Interviewer: The target is a cupin type-2 domain-containing protein from Cyanophyceae: MDNGRIFNLEKIARFSEQAATVTPVIETEDSSIAVWAVRPQQVVQPHSHPDGQDTWVMLQGTLTYYLGDGHSQILQEGEVAIAKRNEVHGAINHSQENAIFVSIYSAPSIGYQKESA

The starting minibinder is: SKLKAEALANIQEIQMSFVHGQITDLEDAKKVFEKSGKFKVIELIETEDEKIISAITKGYKLTMSLDGLSWILEEIEEVKQ

Predicted complex (target, then binder):
């Protein structure tokens, strides 16, 4: 039975042949959670959030995490990356393996501002 | 191509808008697509089992279920005059 408190991210995550895919997990009055599935060469577009922080927890695989201003760093399974309010971030999967991460948003909605690459 | 890459970026922007909003009916979904400025909505379909929105961006047709769990992106055939 779905009790609205415990979620299986592997069952929720959905890969696409065409693009990295974000799937909502849960929204509460305090926060929201979504899971991302990223195949090799797929991109999480550079963007920022004007109304809150986006915390990524890397669950499977490896991503090249974009920190803004032309800088990137490898994000590996078990690591956490944060984008504070208005910090530009994104990712690309340069590896040959699928990647999954969970986004934890610091409010039910934190906004979205697309960044030109 | 670059049109496809642009279409995928536009789709991801919409998906993020859905993630950050509680979109429960097709008129709200249509407003989100239109507010983005990146899509032309062409069809809203509601049955007992499904709510589906179709829209065009950058020469591609996106068909998406309202819950965001299923979507298809198709290249549009050559323009008919």
């Amino acid at each position: 039975m779905d009790n609205g408190r415990i979620f299986n991210l592997e069952k929720i995550a959905r890969f696409s042949e065409q693009a990295a895919t974000v799937t909502p997990v849960i929204e509460t009055e305090d926060s929201s959670i979504a899971v991302w599935a990223v195949r090799p060469q797929q991109v999480v577009q550079p963007h920022s959030h004007p109304d809150g922080q986006d915390t990524w927890v890397m669950l499977q695989g490896t991503l090249t995490y974009y920190l803004g201003d032309g800088h990137s760093q490898i994000l590996q399974e078990g690591e956490v990356a944060i984008a504070k309010r208005n910090e530009v971030h994104g990712a690309i999967n340069h590896s040959q393996e699928n990647a999954i991460f969970v986004s934890i948003y610091s409010a039910p909605s934190i906004g979205y501002q697309k960044e030109s690459a | 191509s670059k049109l496809k890459a642009e279409a995928l970026a536009n789709i991801q922007e919409i998906q993020m808008s859905f993630v950050h909003g509680q979109i429960t009916d097709l008129e709200d979904a249509k407003k989100v697509f239109e507010k983005s400025g990146k899509f032309k909505v062409i069809e809203l379909i509601e049955t007992e089992d499904e709510k589906i929105i179709s829209a065009i961006t950058k020469g591609y047709k996106l068909t998406m279920s309202l819950d965001g769990l299923s979507w298809i992106l198709e290249e549009i055939e050559e323009v008919k005059q």

All structures and binding outcomes here are computed estimates, untested by experiment.

The first mutant puts E13→I and M16→F in the binder's first helix. The original residues' contacts are unknown, since the starting design has no reliable placement on the target. Does this improve, impair or maintain binding?

Designer: It is predicted to impair binding, so the starting design remains the current lead. The mutant cannot be placed reliably either, leaving no contacts to explain the loss.

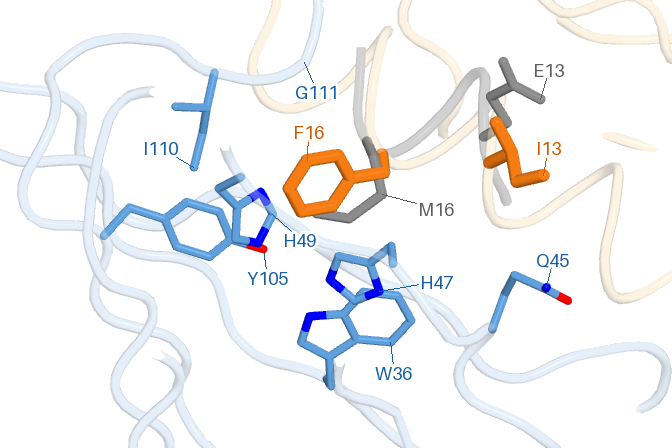
E13→I and M16→F with target W36, H49 and Y105, showing old side chains in gray, new ones in orange and target residues in blue. These views use one predicted model apiece and draw its polar contacts as dashes; a bond that most other predictions lack is treated as absent in the text.

Interviewer: Next are K38→W and L69→R, both in binder loops, again with no known contacts. Can you tell me whether they improve or worsen binding?

Designer: They greatly improve predicted binding, and both are carried forward. The binder now has a credible pose, though neither new side chain holds a steady target contact. The contacts don't explain the gain, and neither replacement can take sole credit.

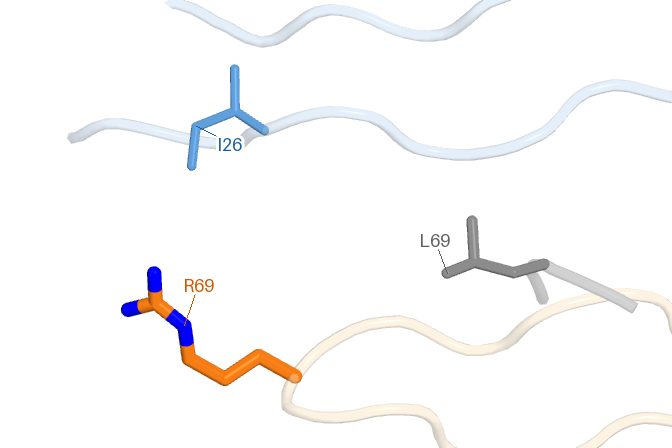
L69→R with target I26, the two binders superposed.

Interviewer: In the first helix, Q12 rests against target W36, V44 and Q45 and hydrogen-bonds to the backbone of V43 and Q45. Binder Q15 touches target V22 and bonds to the backbone there and at A20. Is binding worse or better with Q12→A and Q15→M?

Designer: Far worse in the prediction, with no dependable pose. Neither alanine nor methionine can reproduce glutamine's amide hydrogen bonds, so the helix probably loses anchors on the target's backbone.

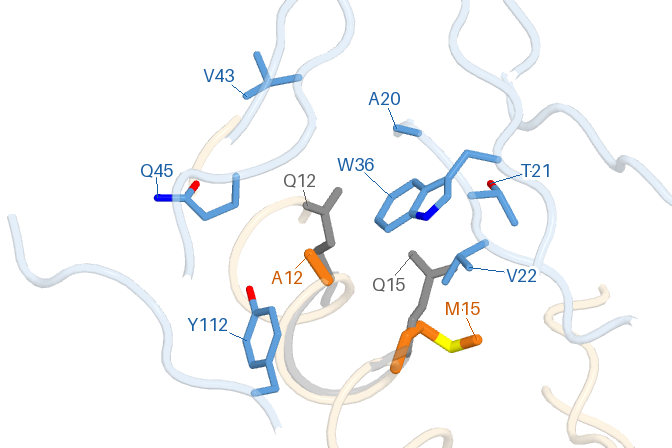
Q12→A and Q15→M overlaid on the earlier pose, with target A20, V22, W36, V43 and Q45.

Interviewer: The neighbouring binder residue, E13, lies against target Y112 and forms a salt bridge with K114. Characterise the outcome of E13→L together with Q12→Y, at the glutamine that bonds to target V43 and Q45.

Designer: Severely impaired binding is predicted, and the placement becomes uncertain. Tyrosine may be too bulky for the glutamine's site, while leucine cannot pair with a lysine's charge. Either could be responsible.

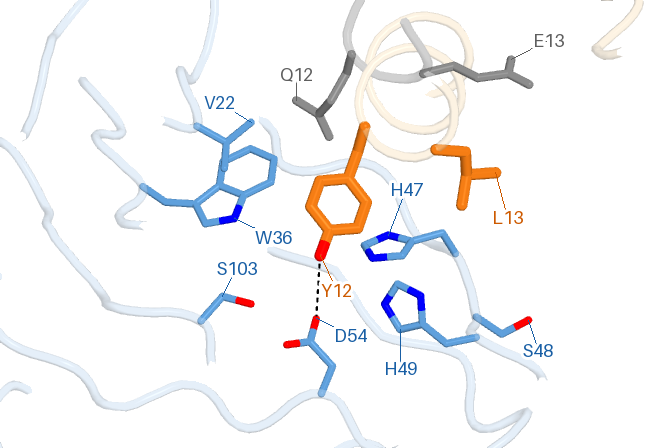
Q12→Y and E13→L with target V22, W36, H47 and H49.

Interviewer: Further along the helix, H20 sits against target Y105, I110 and G111. It hydrogen-bonds to the I110 backbone, and its own backbone bonds to target S109. Which binds more tightly, H20→Q or the current lead?

Designer: The current lead, by a wide predicted margin. Glutamine still meets target Y105 and hydrogen-bonds to S109 and the backbone of I110 and G111. But the pose shifts: binder Q12 loses target V44, and binder Q15 loses both backbone bonds. The flat ring may seat the helix in a way that local hydrogen bonds cannot replace.

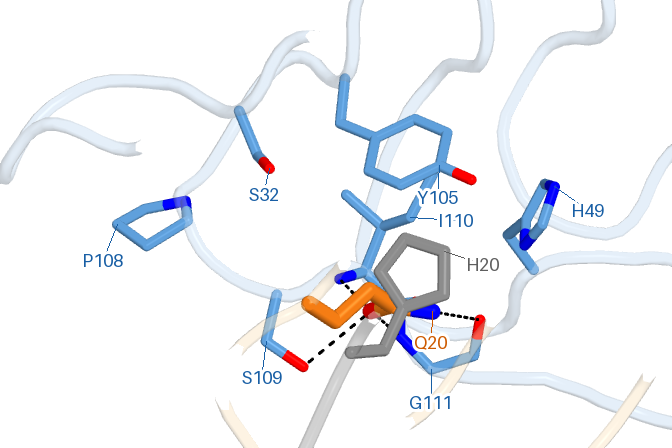
H20→Q with target Y105, S109, I110 and G111.

Interviewer: L8, in the same helix, grazes target Q18 and A19, while W71, in the binder's fourth strand, grazes target P24. Does L8→F with W71→F enhance affinity?

Designer: No, predicted affinity is sharply diminished, and no convincing pose emerges. Such light contacts don't explain so large a loss. One or both residues might support the binder's own fold.

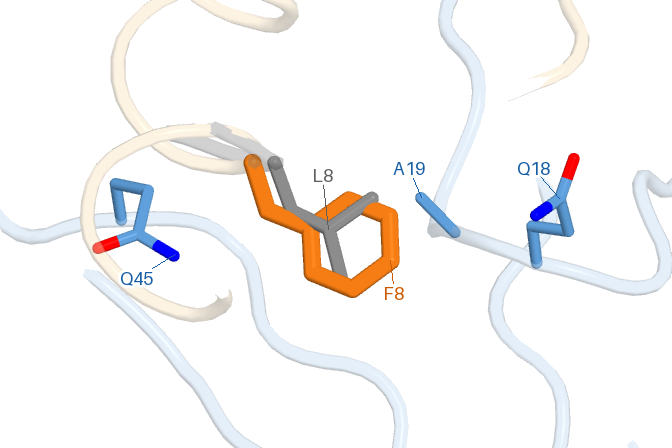
L8→F with target Q18, A19 and Q45.

Interviewer: E13→T changes the partner of target Y112 and K114. It comes with L73→F in the fourth strand, where leucine contacts target T21 and its backbone bonds to target R14. How do you estimate their effect?

Designer: They are expected to impair binding heavily, leaving no trustworthy pose. Threonine gives up the salt bridge, and phenylalanine may crowd the strand, but the two effects can't be separated.

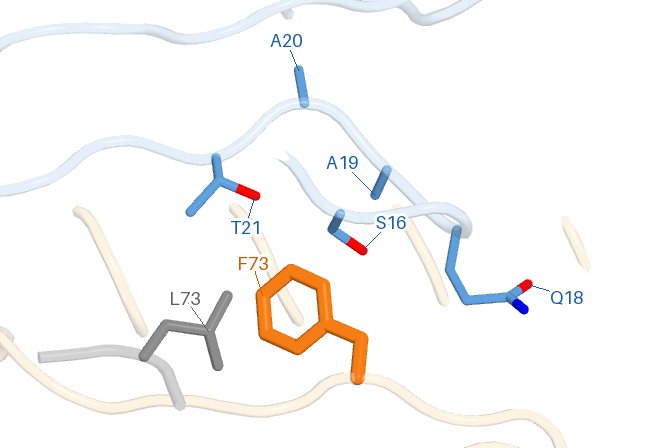
L73→F overlaid on the earlier pose, with target S16, Q18 and T21.

Interviewer: Now L73→F, beside target T21, is paired with E78→M, at a position on the same strand that just reaches target Q18. Does that improve or worsen binding?

Designer: It worsens modelled binding greatly. F73 lies against target Q18, and M78 has no lasting contact. Binder M16 and W71 pick up target V22 and S16 respectively, but binder Q15 loses its backbone bonds and S70 leaves target P24. Both mutants containing F73 fare badly, which suggests a poor fit for the ring, though neither isolates it.

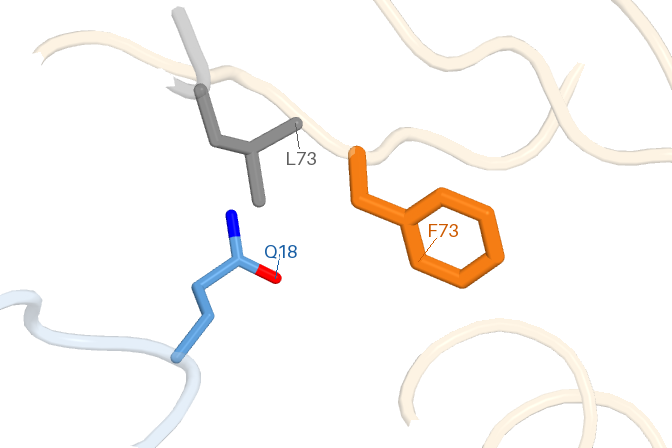
L73→F with target Q18, the two binders superposed.

Interviewer: H20→K replaces the ring beside target Y105 and I110, and I76→Y replaces a fourth-strand residue resting on target Q18. Is binding worse or better with both?

Designer: Much worse, as computed, and the pose is too uncertain to assign contacts. A flexible, charged lysine may suit that largely nonpolar patch poorly, although the bulkier tyrosine could also contribute.

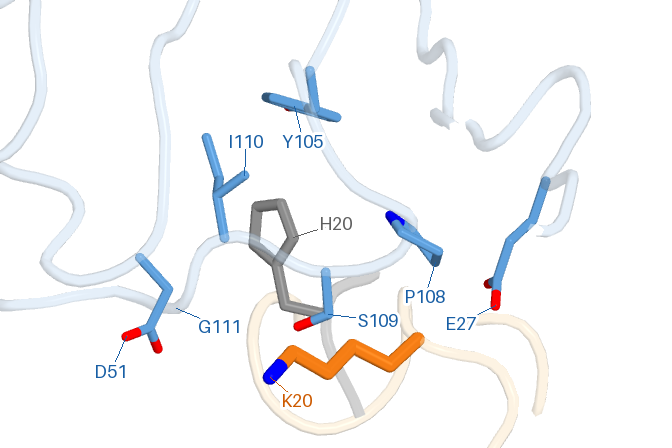
H20→K overlaid on the earlier pose, with target Y105, S109 and I110.

Interviewer: On the fourth strand, E74 forms a salt bridge with target R14, and E78 brushes target Q18. Characterise the outcome of E74→D with E78→S.

Designer: Improved binding is predicted, and both join the current lead. D74 only skims target R14, and S78 still brushes target Q18. That salt bridge appears dispensable, but the contacts offer no clear reason for the gain.

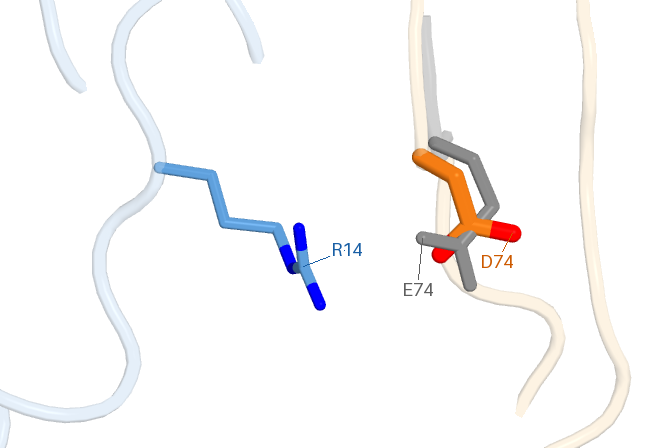
E74→D with target R14.

Interviewer: Q15→D alters the glutamine bonded to target A20 and V22. With it comes D67→Y, at a third-strand position with no stable target contact at present. Which binds more tightly, this mutant or the current lead?

Designer: The current lead is predicted to bind far more tightly, and the mutant has no reliable pose. Aspartate is shorter than glutamine and cannot donate hydrogen bonds to backbone carbonyls. That is a plausible cause, though the tyrosine's share is unknown.

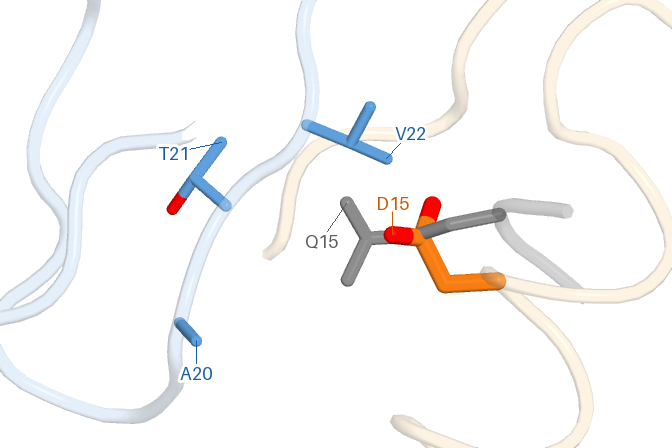
Q15→D with target A20, T21 and V22.

Interviewer: Binder K58 sits in a loop without a regular target partner, and W71 lightly touches target P24. Does K58→G with W71→L show enhanced affinity?

Designer: No, computed affinity is diminished. G58 has no partner either, and L71 grazes target T21. Binder M16, V19 and D67 gain contacts with target V22, P24 and R14 respectively, but binder Q15 lets go of target V22, and H20 loses its bond to target S109. Those losses may outweigh the gains.

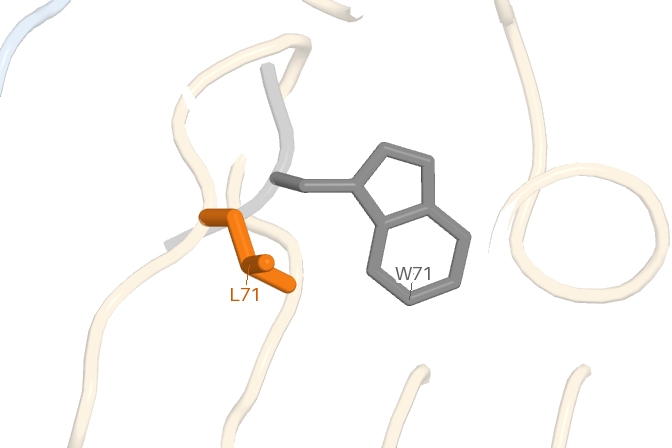
W71→L, with the two binders superposed.

Interviewer: In the current lead, helix residue L8 makes glancing contact with target Q18, A19 and Q45. Estimate whether L8→Q improves, impairs or maintains binding.

Designer: It is predicted to maintain binding, and is not carried forward. Q8 just reaches target Q18, and the pose shifts. Binder M16, V19 and D67 gain the same contacts as in the previous mutant, while Q12 loses its packing against target Q45, E13 its bridge to target K114, and Q15 its bond to target A20. The exchanges seem to cancel.

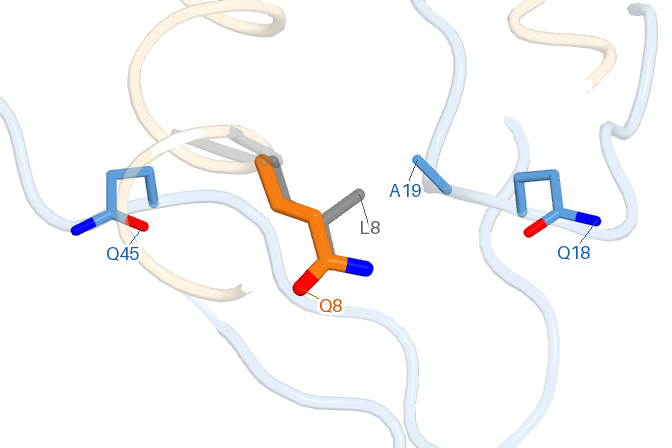
L8→Q with target Q18, A19 and Q45.

Interviewer: I72, on the fourth strand, nestles against target R14 and P24. Can you tell me whether I72→T improves or worsens binding?

Designer: It worsens predicted binding by a lot. Threonine keeps no steady contact, binder Q15 loses both backbone bonds, and binder Y60 leaves target Q18, despite new packing by M16 and V19. As a lone replacement, this suggests that the strand needs isoleucine's larger nonpolar surface to stay seated.

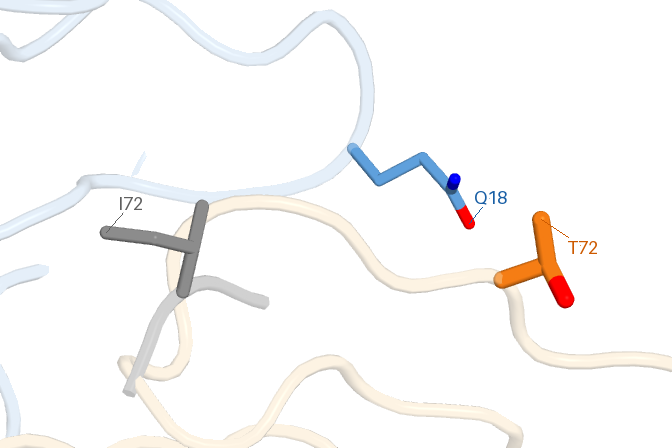
I72→T with target Q18, the two binders superposed.

Interviewer: On that strand, S70 contacts target P24, and I76 contacts target Q18. Is binding worse or better with S70→A and I76→L?

Designer: Far worse in the model. Neither new residue stays in contact. Binder L8, M16 and V19 gain packing, but Q12 loses target V44 and Q15 loses its backbone bonds. The serine hydroxyl, the isoleucine's branching or both may help align the whole interface.

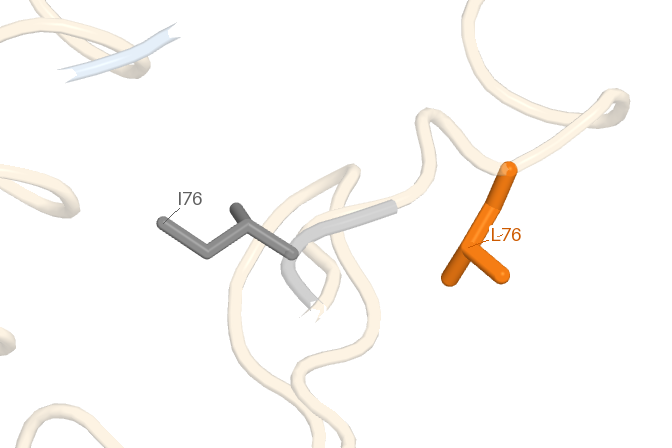
I76→L, with the two binders superposed.

Interviewer: Back in the helix, H20 touches target Y105, I110 and G111, with hydrogen bonds to S109 and I110. Characterise the outcome of H20→F.

Designer: Predicted binding improves, and F20 enters the current lead. It packs against target Y105, S109 and I110 without those hydrogen bonds. Binder V19 trades target Y105 for P24, and binder Q22 gains a hydrogen bond to target E27. Considering glutamine and lysine too, this site seems to value an aromatic ring over polar bonding.

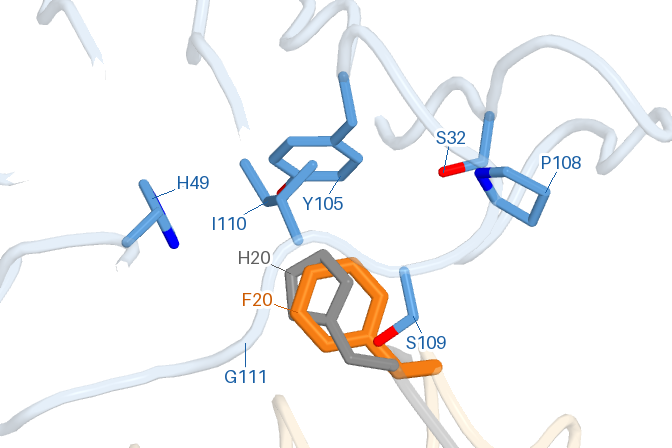
H20→F with target Y105, S109 and I110.

Interviewer: Alongside that bond from loop residue Q22 to target E27, the current lead has a salt bridge from D67 to target R14. Which binds more tightly, the current lead or Q22→K with D67→E?

Designer: Neither; they look equivalent in the prediction, so the current lead stays. K22 forms a salt bridge with target E27, and E67 keeps the one with target R14. Binder F20 adds target H49, and I72 adds target T23 and P24. Extra contacts need not help, perhaps because pairing charges means giving up bound water and flexibility.

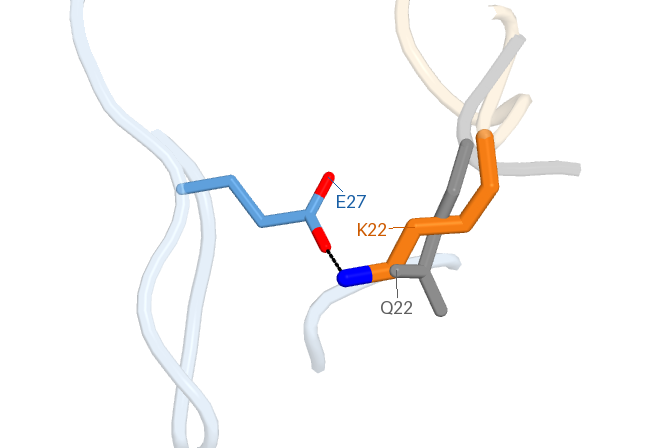
Q22→K with target E27, the two binders superposed.

Interviewer: Helix residue V19 lies against target V22 and P24, while binder D67 pairs with target R14. Does V19→M with D67→Y enhance affinity?

Designer: No, expected affinity is diminished. Methionine keeps both contacts and also reaches target A34, and binder I72 gains target P24. However, Y67 has no steady partner, and binder Q22 loses target E27. The lost salt bridge and hydrogen bond may cost more than the added packing returns.

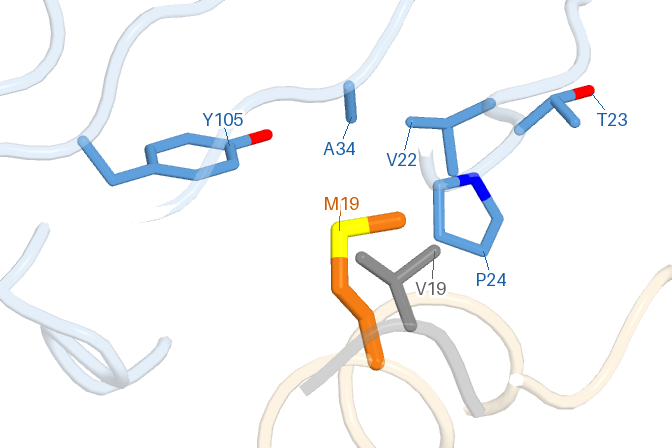
V19→M with target V22, P24 and A34.

Interviewer: Which design comes out best overall?

Designer: The one carrying H20→F, K38→W, L69→R, E74→D and E78→S, which has a confidently modelled interface and is predicted to bind far better than the start: SKLKAEALANIQEIQMSFVFGQITDLEDAKKVFEKSGWFKVIELIETEDEKIISAITKGYKLTMSLDGRSWILDEIESVKQ

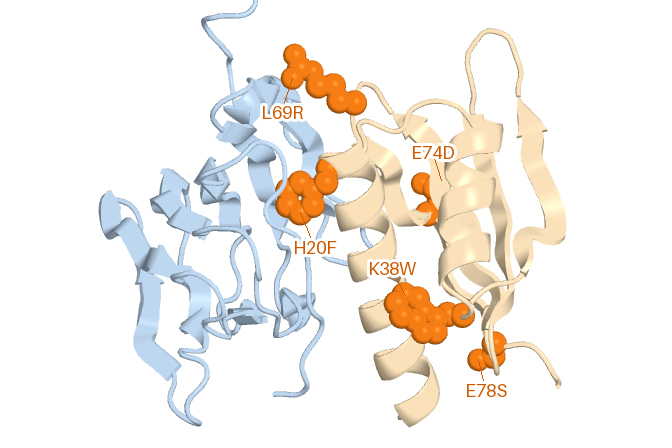
The final complex, with the target in pale blue, the binder in pale orange and side chains that differ from the start as orange spheres.

Interviewer: What does this target want from a binder?

Designer: The predictions favor a helix and a strand working together. On the helix, they favor glutamine at 12 to bond with the backbone of target V43 and Q45, and an aromatic ring at 20 against target Y105 and I110. Between them, nonpolar M16 and V19 cover target V22, P24 and W36, and E13 rests on target Y112. Glutamine at 15 looks worth keeping, though it is never replaced alone and its bonds do not appear in the final interface.

On the strand, they favor serine at 70, hydrogen-bonded to target T23, isoleucine at 72 against target R14 and S16, and the branched L73 and I76 against target Q18. In the final model, binder R69 also bonds to the backbone of target P24 and V25. An acid at 67 suits target R14, and glutamine or lysine at 22 suits target E27.

They disfavor flexible polar residues at 20 and a small polar one at 72. Paired replacements also argue, less directly, against removing the glutamines at 12 and 15 or putting aromatic rings at 67 and 73.